# Editing a nanobody against the kinase BtrW

The surface that this nanobody covered on the serine/threonine-protein kinase BtrW, from Alphaproteobacteria, combined a helix, neighbouring strands and the N-terminus. CDR1 and CDR2 faced the helix, while CDR3 ran along the first strand.

Target sequence: MPHAVDVRIRNDVSDIVILRDTLDHLAREFGIPQRALTQLQVALDEVASNVIKYSWDDGGPHEFLVRIIVQPDRVDLELFDDGREFDPVTALPPTQPAAGQRPRPGGLGIHLIKQLVDRFAYERIDGRNHTTLSKTCEVGTAVQRSEE

Starting nanobody: QVQLQESGGGLVQPGSSLRLSCAASGFTSGIYFDHWVRQAPGKGPEWVSIIFGYSGTTNYATSVKGRFSISRDNPSKTLYLQMNSLRPEDSAVYYCARQELTITEDVNPGPPYYYRGQGTQVTVSS

Co-folded model of the target and the binder:
Amino acid sequence: MPHAVDVRIRNDVSDIVILRDTLDHLAREFGIPQRALTQLQVALDEVASNVIKYSWDDGGPHEFLVRIIVQPDRVDLELFDDGREFDPVTALPPTQPAAGQRPRPGGLGIHLIKQLVDRFAYERIDGRNHTTLSKTCEVGTAVQRSEE
Amino acid sequence: QVQLQESGGGLVQPGSSLRLSCAASGFTSGIYFDHWVRQAPGKGPEWVSIIFGYSGTTNYATSVKGRFSISRDNPSKTLYLQMNSLRPEDSAVYYCARQELTITEDVNPGPPYYYRGQGTQVTVSS
Repeated sequence: MPHAVDVRIRNDVSDIVILRDTLDHLAREFGIPQRALTQLQVALDEVASNVIKYSWDDGGPHEFLVRIIVQPDRVDLELFDDGREFDPVTALPPTQPAAGQRPRPGGLGIHLIKQLVDRFAYERIDGRNHTTLSKTCEVGTAVQRSEE
Repeated sequence: QVQLQESGGGLVQPGSSLRLSCAASGFTSGIYFDHWVRQAPGKGPEWVSIIFGYSGTTNYATSVKGRFSISRDNPSKTLYLQMNSLRPEDSAVYYCARQELTITEDVNPGPPYYYRGQGTQVTVSS
């Protein structure tokens, strides 16, 4: 039986910890294995950080929605934003940085995301970006509840 | 439905301390996150601080880090903002806010709920 929650996130990097706390709660409540939880948190941090950094360039307040779906055999993460079109799944690493510039985390981070999760998909529909991450894991198996 | 009511604002001199309170009423059984947000006249809202309902972890805007402290007393359902070393630029209406999350047994959850109080005025001037 799936369990799902939507979380509203401002375009402010300080809000990314809301996602970590929410995943921690769901892992405790429904038994997401620790290895999968860690992989999802790293991947979600990177994707959400990219939304915050790159989806809007007007300096104004914006927000986006993160959906978390816990299933018996996987966890799905979905991000929905109304920012400018950006496909992180097919993005190539950035071209060589100009002299004196650092590599962008998004390029290396996207490659890392593909190593951490089992599905990483993107589509642009009705003026909104929809990014999906999925990690296969056995949810609820061997979870010990030591507190009541 | 959650109702939030701020109190504790006032007129103080620079360097003073104030403690704001936010009383929450209504039932909450799920995941939630509490915030303090402030808005000075003619400016947009500025996030100040957050406390996470599950972990109790806190975070602060750079402008207030080291001077302000957020806390929550769960038995009394009261959120606090301790403000030390107040400056004139801290003058604003301060709001407490809550985002409540709903866990559903469906792959399409409903939207989260957002609640905000009416605010309390803090004025720092000599």

Residues are numbered sequentially along each chain, without an antibody numbering scheme. A script chose the edits, making each nanobody mutant from the current lead, the best design so far. All structures and outcomes here were computed, and none was measured in an assay.

## 1. Serine in place of Tyr54

Tyr54 in CDR2 lay against target His25 and Arg28, hydrogen bonding to the arginine. With serine, predicted binding was essentially unchanged, and the edit was set aside. Serine only grazed those residues, suggesting that the ring's contacts brought little net benefit at this stage.

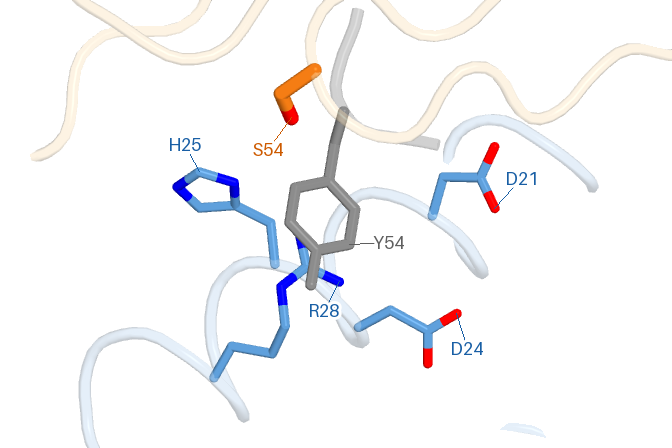
Serine (orange) in place of Tyr54 (gray), with target Asp21, Asp24, His25 and Arg28 (blue). Each close-up shows one of several predicted models, with close polar atoms joined by dashes; a bond that most other predictions lack is treated as absent in the text.

## 2. Glutamine in place of Thr57

Thr57 in CDR2 had no consistent contact with BtrW. The edit was predicted to be neutral, so threonine stayed. The longer glutamine found no lasting partner either, which probably explained the result.

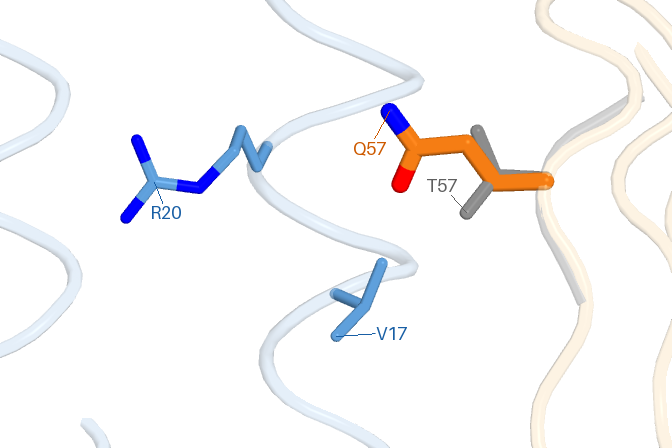
Glutamine in place of Thr57, with target Val17 and Arg20.

## 3. Aspartate in place of Thr104, alanine in place of Val107

In CDR3, Thr104 shared a backbone hydrogen bond with target Ala4, and Val107 rested on target Pro2 and Ile69. Computed binding went down sharply, and both edits were dropped. The mutant could not be placed reliably on BtrW. A charge beside the paired backbones or the loss of nonpolar bulk could have been responsible.

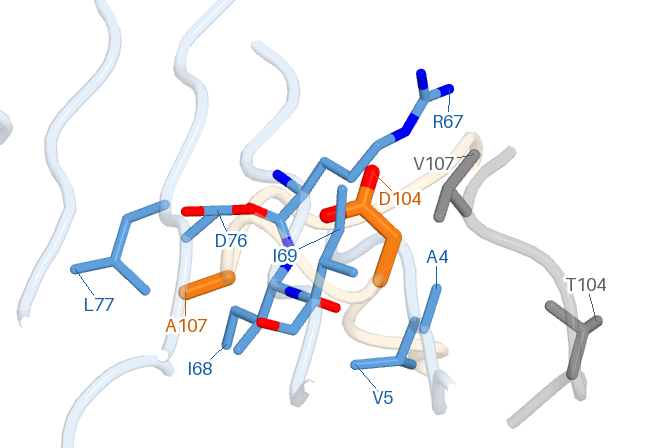
Aspartate in place of Thr104 and alanine in place of Val107, overlaid on the earlier pose near target Ala4 and Ile69.

## 4. Tyrosine in place of Asp106

Asp106 in CDR3 only brushed target Pro2 and Ala4. The mutant was predicted to bind worse and was discarded. Tyrosine made similarly faint contact, although binder Asn59 gained a hydrogen bond to the backbone of target Ser14. These contacts did not explain the decline.

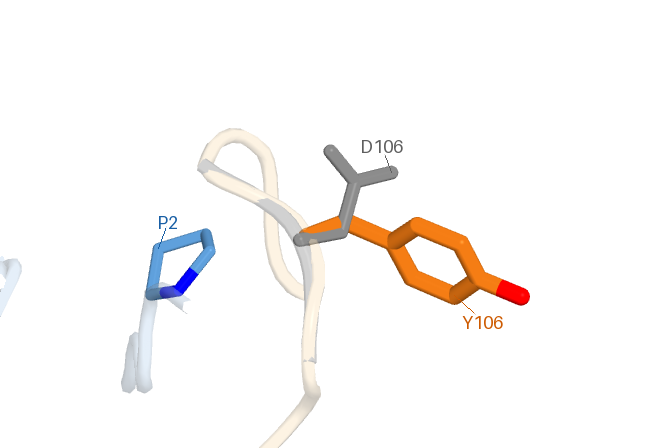
Tyrosine in place of Asp106, with target Pro2.

## 5. Tyrosine in place of Phe33, glycine in place of Asp106

Phe33 in CDR1 sat against Ile18 and Asp21 of the target helix, while Asp106 skimmed target Pro2 and Ala4. Predicted binding was improved, and this mutant became the current lead.

Tyr33 kept the contact with target Ile18, and Gly106 formed a backbone hydrogen bond with target Pro2. Glycine can adopt backbone angles that other residues disfavor, which may have let the loop approach. This mutant alone could not show which edit mattered.

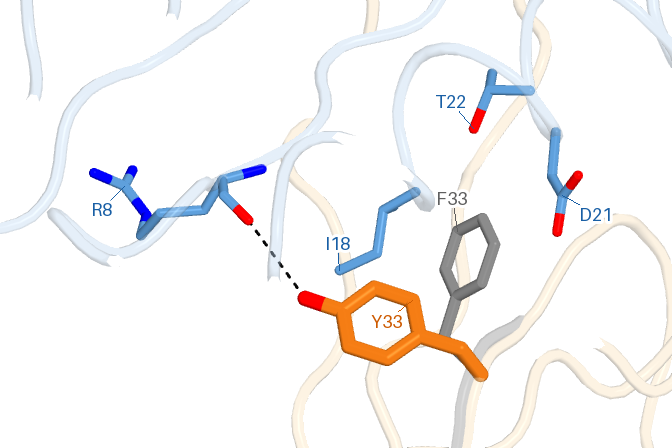
Tyrosine in place of Phe33, with target Ile18, Asp21 and Thr22.

## 6. Aspartate in place of Tyr114

Tyr114, late in CDR3, leaned on target Arg8. Aspartate was expected to enhance affinity and was carried forward. It formed a salt bridge with that arginine, whose positive charge was apparently better matched by a carboxylate than by an aromatic ring.

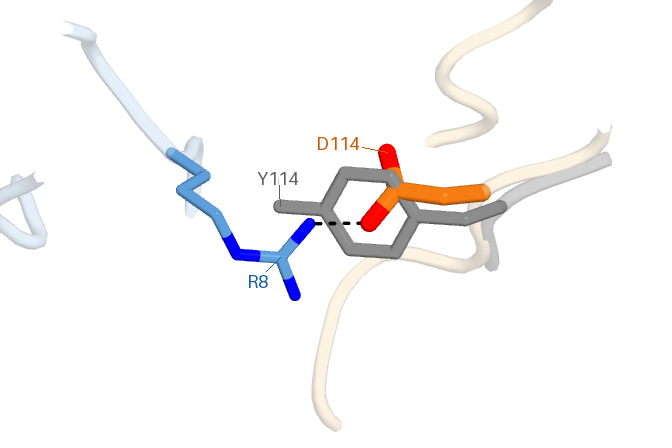
Aspartate in place of Tyr114, with target Arg8.

## 7. Proline in place of Glu105, aspartate in place of Gly106

In CDR3, Glu105 touched target Met1, and Gly106 bonded to the backbone of target Pro2. Together the edits were predicted to be deleterious, and neither was kept.

Both interactions gave way to glancing contacts. Elsewhere, binder Asn108 gained a hydrogen bond to target Arg67, while binder Gln99 stopped packing against target Arg8. Adding proline and removing glycine both restrict a backbone, so the loop may have fitted the target's N-terminus less easily.

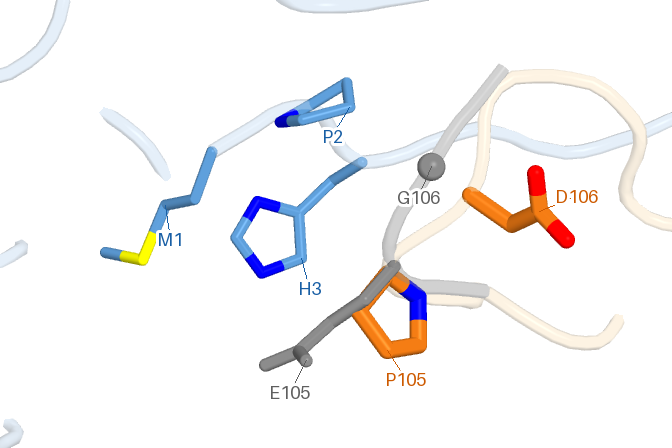
Proline in place of Glu105 and aspartate in place of Gly106, with target Met1, Pro2 and His3.

## 8. Tryptophan in place of Ile103, phenylalanine in place of Gly106

Ile103 in CDR3 nestled among target His3, Leu26 and Phe30, and Gly106 paired with the backbone of target Pro2. Predicted binding was greatly reduced, so the current lead stood. No dependable model of the complex emerged. Tryptophan may have overfilled the nonpolar patch, or phenylalanine may have distorted the loop.

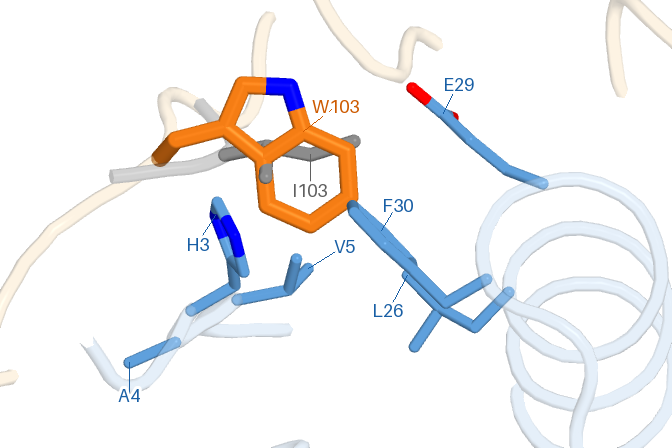
Tryptophan in place of Ile103, with target His3, Leu26 and Phe30.

## 9. Phenylalanine in place of Tyr33

In the current lead, Tyr33 contacted target Ile18 and hydrogen bonded to target Thr22. Computed binding held about level on removing its hydroxyl, and tyrosine was retained. Phenylalanine still met Ile18, so the ring seemed to be the useful part. This also pointed to Gly106 as the likelier source of the gain in mutant 5.

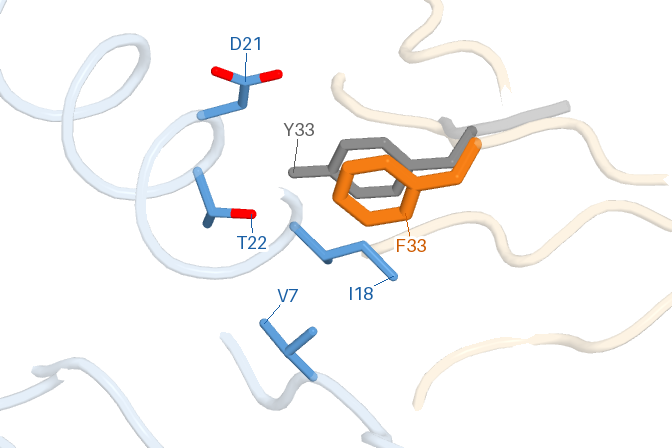
Phenylalanine in place of Tyr33, with target Ile18, Asp21 and Thr22.

## 10. Serine in place of Phe52

Phe52 in CDR2 pressed against target Asp21. The serine mutant was predicted to bind better and became the current lead.

Ser52 hydrogen bonded to Asp21, plausibly a better partner for a carboxylate than a nonpolar ring. The smaller residue may also have let its neighbours settle closer: binder Tyr33, Tyr54 and Thr57 gained contacts with target Asp21, Asp24 and Val17, respectively.

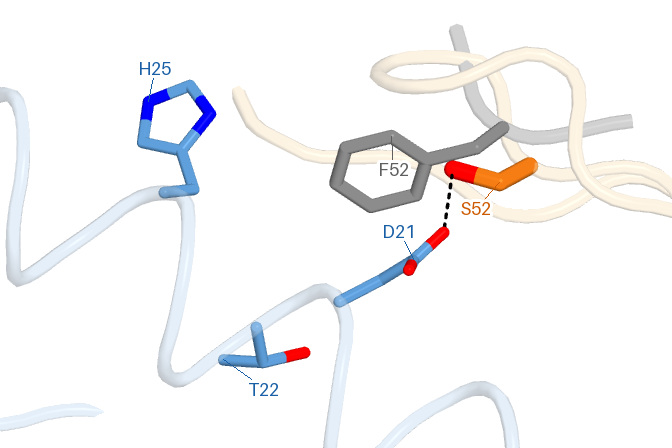
Serine in place of Phe52, with target Asp21, Thr22 and His25.

## 11. Arginine in place of Tyr33

Tyr33 now covered target Ile18 and Asp21, with hydrogen bonds to target Thr22 and the helix backbone. Arginine was expected to reduce affinity severely and was rejected. The mutant's position on BtrW was uncertain, but a flexible, charged side chain was probably a poor cover for nonpolar Ile18, even with an aspartate nearby.

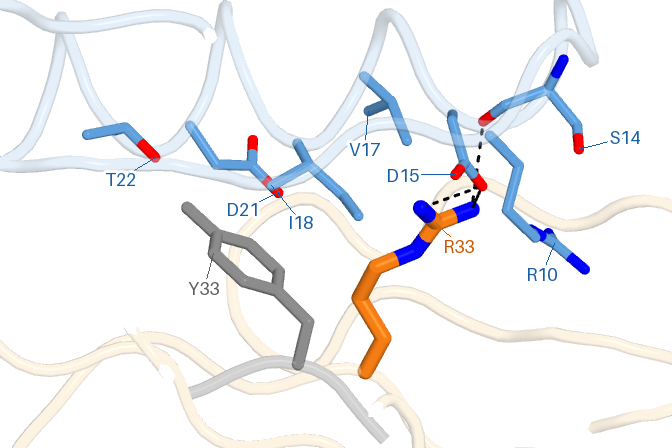
Arginine in place of Tyr33, with target Ile18, Asp21 and Thr22.

## 12. Leucine in place of Tyr33

This edit exchanged the same ring, lying over target Ile18 and Asp21, for a branched hydrocarbon. Computed binding went down, and tyrosine stayed. Leucine reached Ile18 but lost the Asp21 contact and the hydrogen bonds. Since phenylalanine had managed without those bonds, the missing feature was likely the broad, flat ring.

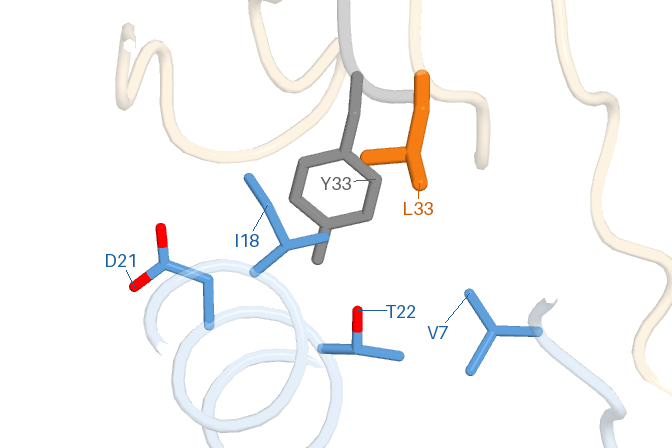
Leucine in place of Tyr33, with target Val7, Ile18, Asp21 and Thr22.

## 13. Leucine in place of Thr102

Thr102 in CDR3 made only marginal contact with target Ala4 and Val5. Predicted binding was about the same with leucine, which was not adopted. Its contact was equally marginal, so the extra nonpolar surface presumably went unused.

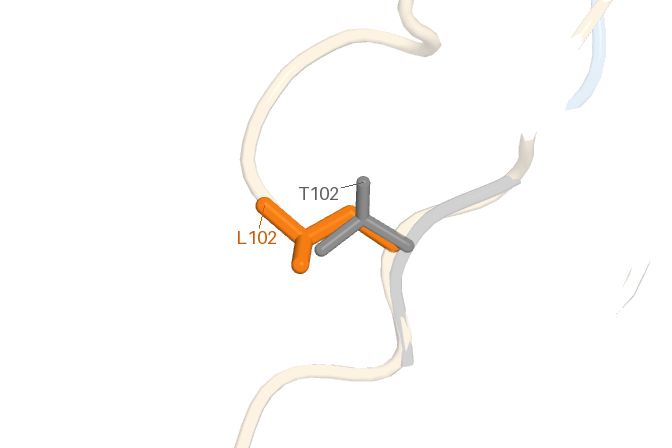
Leucine in place of Thr102, with no target residue close enough to draw.

## 14. Phenylalanine in place of Tyr33, with Ser52 present

Tyr33 still lay on target Ile18 and Asp21 and bonded to target Thr22 and the helix backbone. Removing its hydroxyl in this background was predicted to be beneficial, and the mutant became the current lead.

Phe33 gave up the hydrogen bonds but touched both Ile18 and Asp21, while binder Ile103 gained contact with target Val5. The same edit had been predicted neutral alongside Phe52. Perhaps the fit around Ser52 made burying the hydroxyl cost more than its bonds repaid.

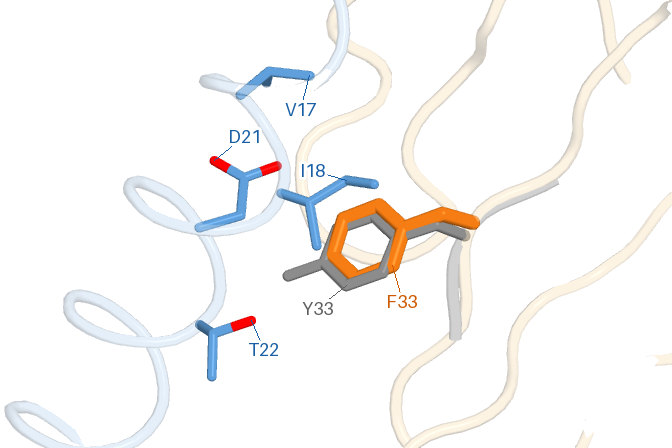
Phenylalanine in place of Tyr33, with target Val17, Ile18, Asp21 and Thr22.

## 15. Methionine in place of Glu105

Glu105 in CDR3 lay beside target Met1. Computed binding hardly moved, and glutamate remained. Methionine kept that contact, although framework Trp47 of the binder lost one with target Asp12. The negative charge at position 105 appeared dispensable.

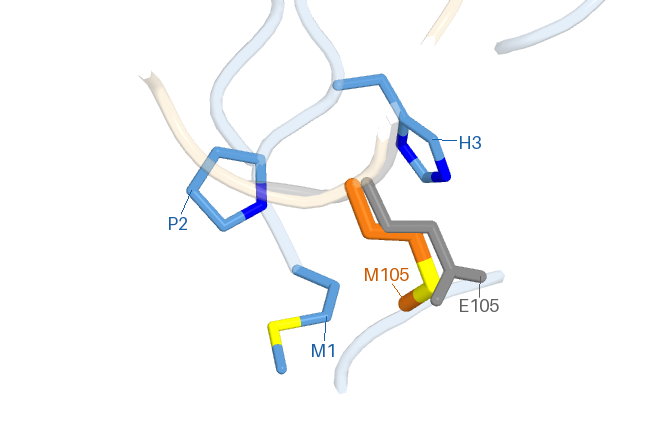
Methionine in place of Glu105, with target Met1, Pro2 and His3.

## 16. Tyrosine in place of Ser55

Ser55 in CDR2 hydrogen bonded to target Asp21. Predicted binding was reduced, and the edit was dropped.

Tyrosine lay against target Asp21 and Asp24 without that bond. Binder Thr57 gained a hydrogen bond to Asp21, but binder Tyr54 lost its packing against target Asp21, Asp24 and His25. The new ring probably displaced its neighbour.

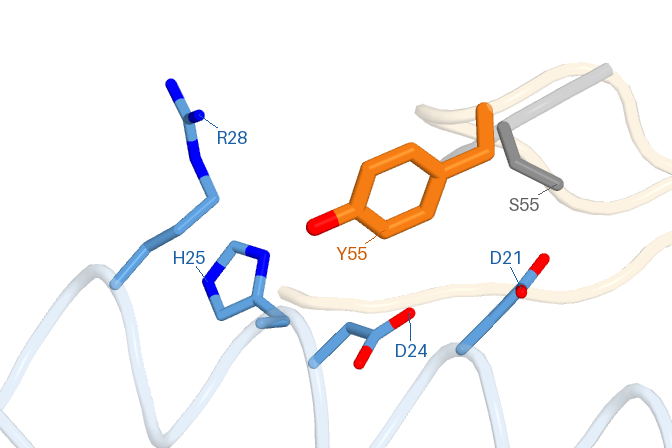
Tyrosine in place of Ser55, with target Asp21, Asp24 and His25.

## 17. Glutamate in place of Phe33, alanine in place of Pro112

Phe33 covered target Ile18 and Asp21, and Pro112 in CDR3 met target Asp6. The mutant was predicted to bind far worse and was discarded. Its contacts could not be assigned reliably. Glutamate would remove the ring and might repel Asp21, though losing proline could also have loosened CDR3.

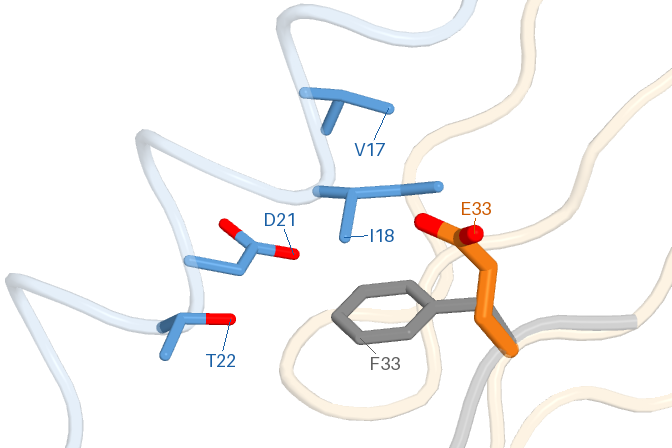
Glutamate in place of Phe33, overlaid on the earlier pose near target Ile18 and Asp21.

## 18. Glycine in place of Ser55, alanine in place of Val107

Ser55 bonded to target Asp21, while Val107 sat against target Pro2 and Ile69. The pair was predicted to be strongly deleterious, and neither edit was kept. No convincing bound arrangement was found. Mutant 3 also carried Ala107, casting suspicion on the loss of valine's packing, but that edit was never tested alone.

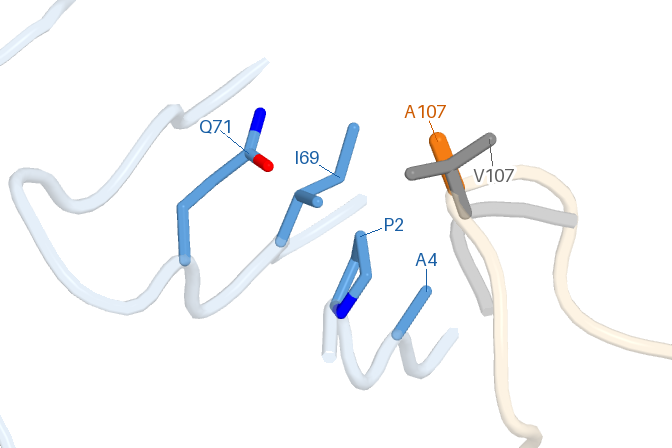
Alanine in place of Val107, with target Pro2, Ala4, Ile69 and Gln71.

## The final design and what the predictions favor

Mutant 14 was the best overall and was predicted to bind far better than the start. It carried serine in place of Phe52, glycine in place of Asp106 and aspartate in place of Tyr114.

Final nanobody: QVQLQESGGGLVQPGSSLRLSCAASGFTSGIYFDHWVRQAPGKGPEWVSIISGYSGTTNYATSVKGRFSISRDNPSKTLYLQMNSLRPEDSAVYYCARQELTITEGVNPGPPYDYRGQGTQVTVSS

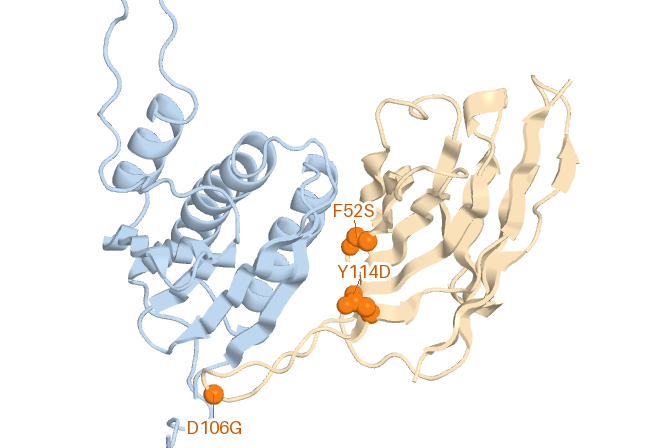
The final complex, with BtrW pale blue, the nanobody pale orange and side chains that differ from the start as orange spheres.

Along the helix, the predictions favor an aromatic ring at binder position 33 over target Ile18, preferably phenylalanine once Ser52 is present. They also favor small hydrogen bond donors at binder positions 52 and 55, facing target Asp21.

Along the strands and N-terminus, they favor an acidic residue at binder position 114 opposite target Arg8, and probably glycine at 106, whose backbone paired with the target as that of binder Thr104 did. Binder Leu101, Ile103, Val107 and Pro109 supplied nonpolar packing that seems worth preserving, although none was edited alone. Binder positions 54, 57, 102 and 105 each tolerated the substitution tried singly there.

In the binder, the predictions argue against charge or leucine at position 33, and against bulky rings at 52, 55 or 106. Less certainly, because the evidence came from paired edits, they discourage enlarging Ile103, shrinking Val107 or stiffening the loop beside the target's N-terminus.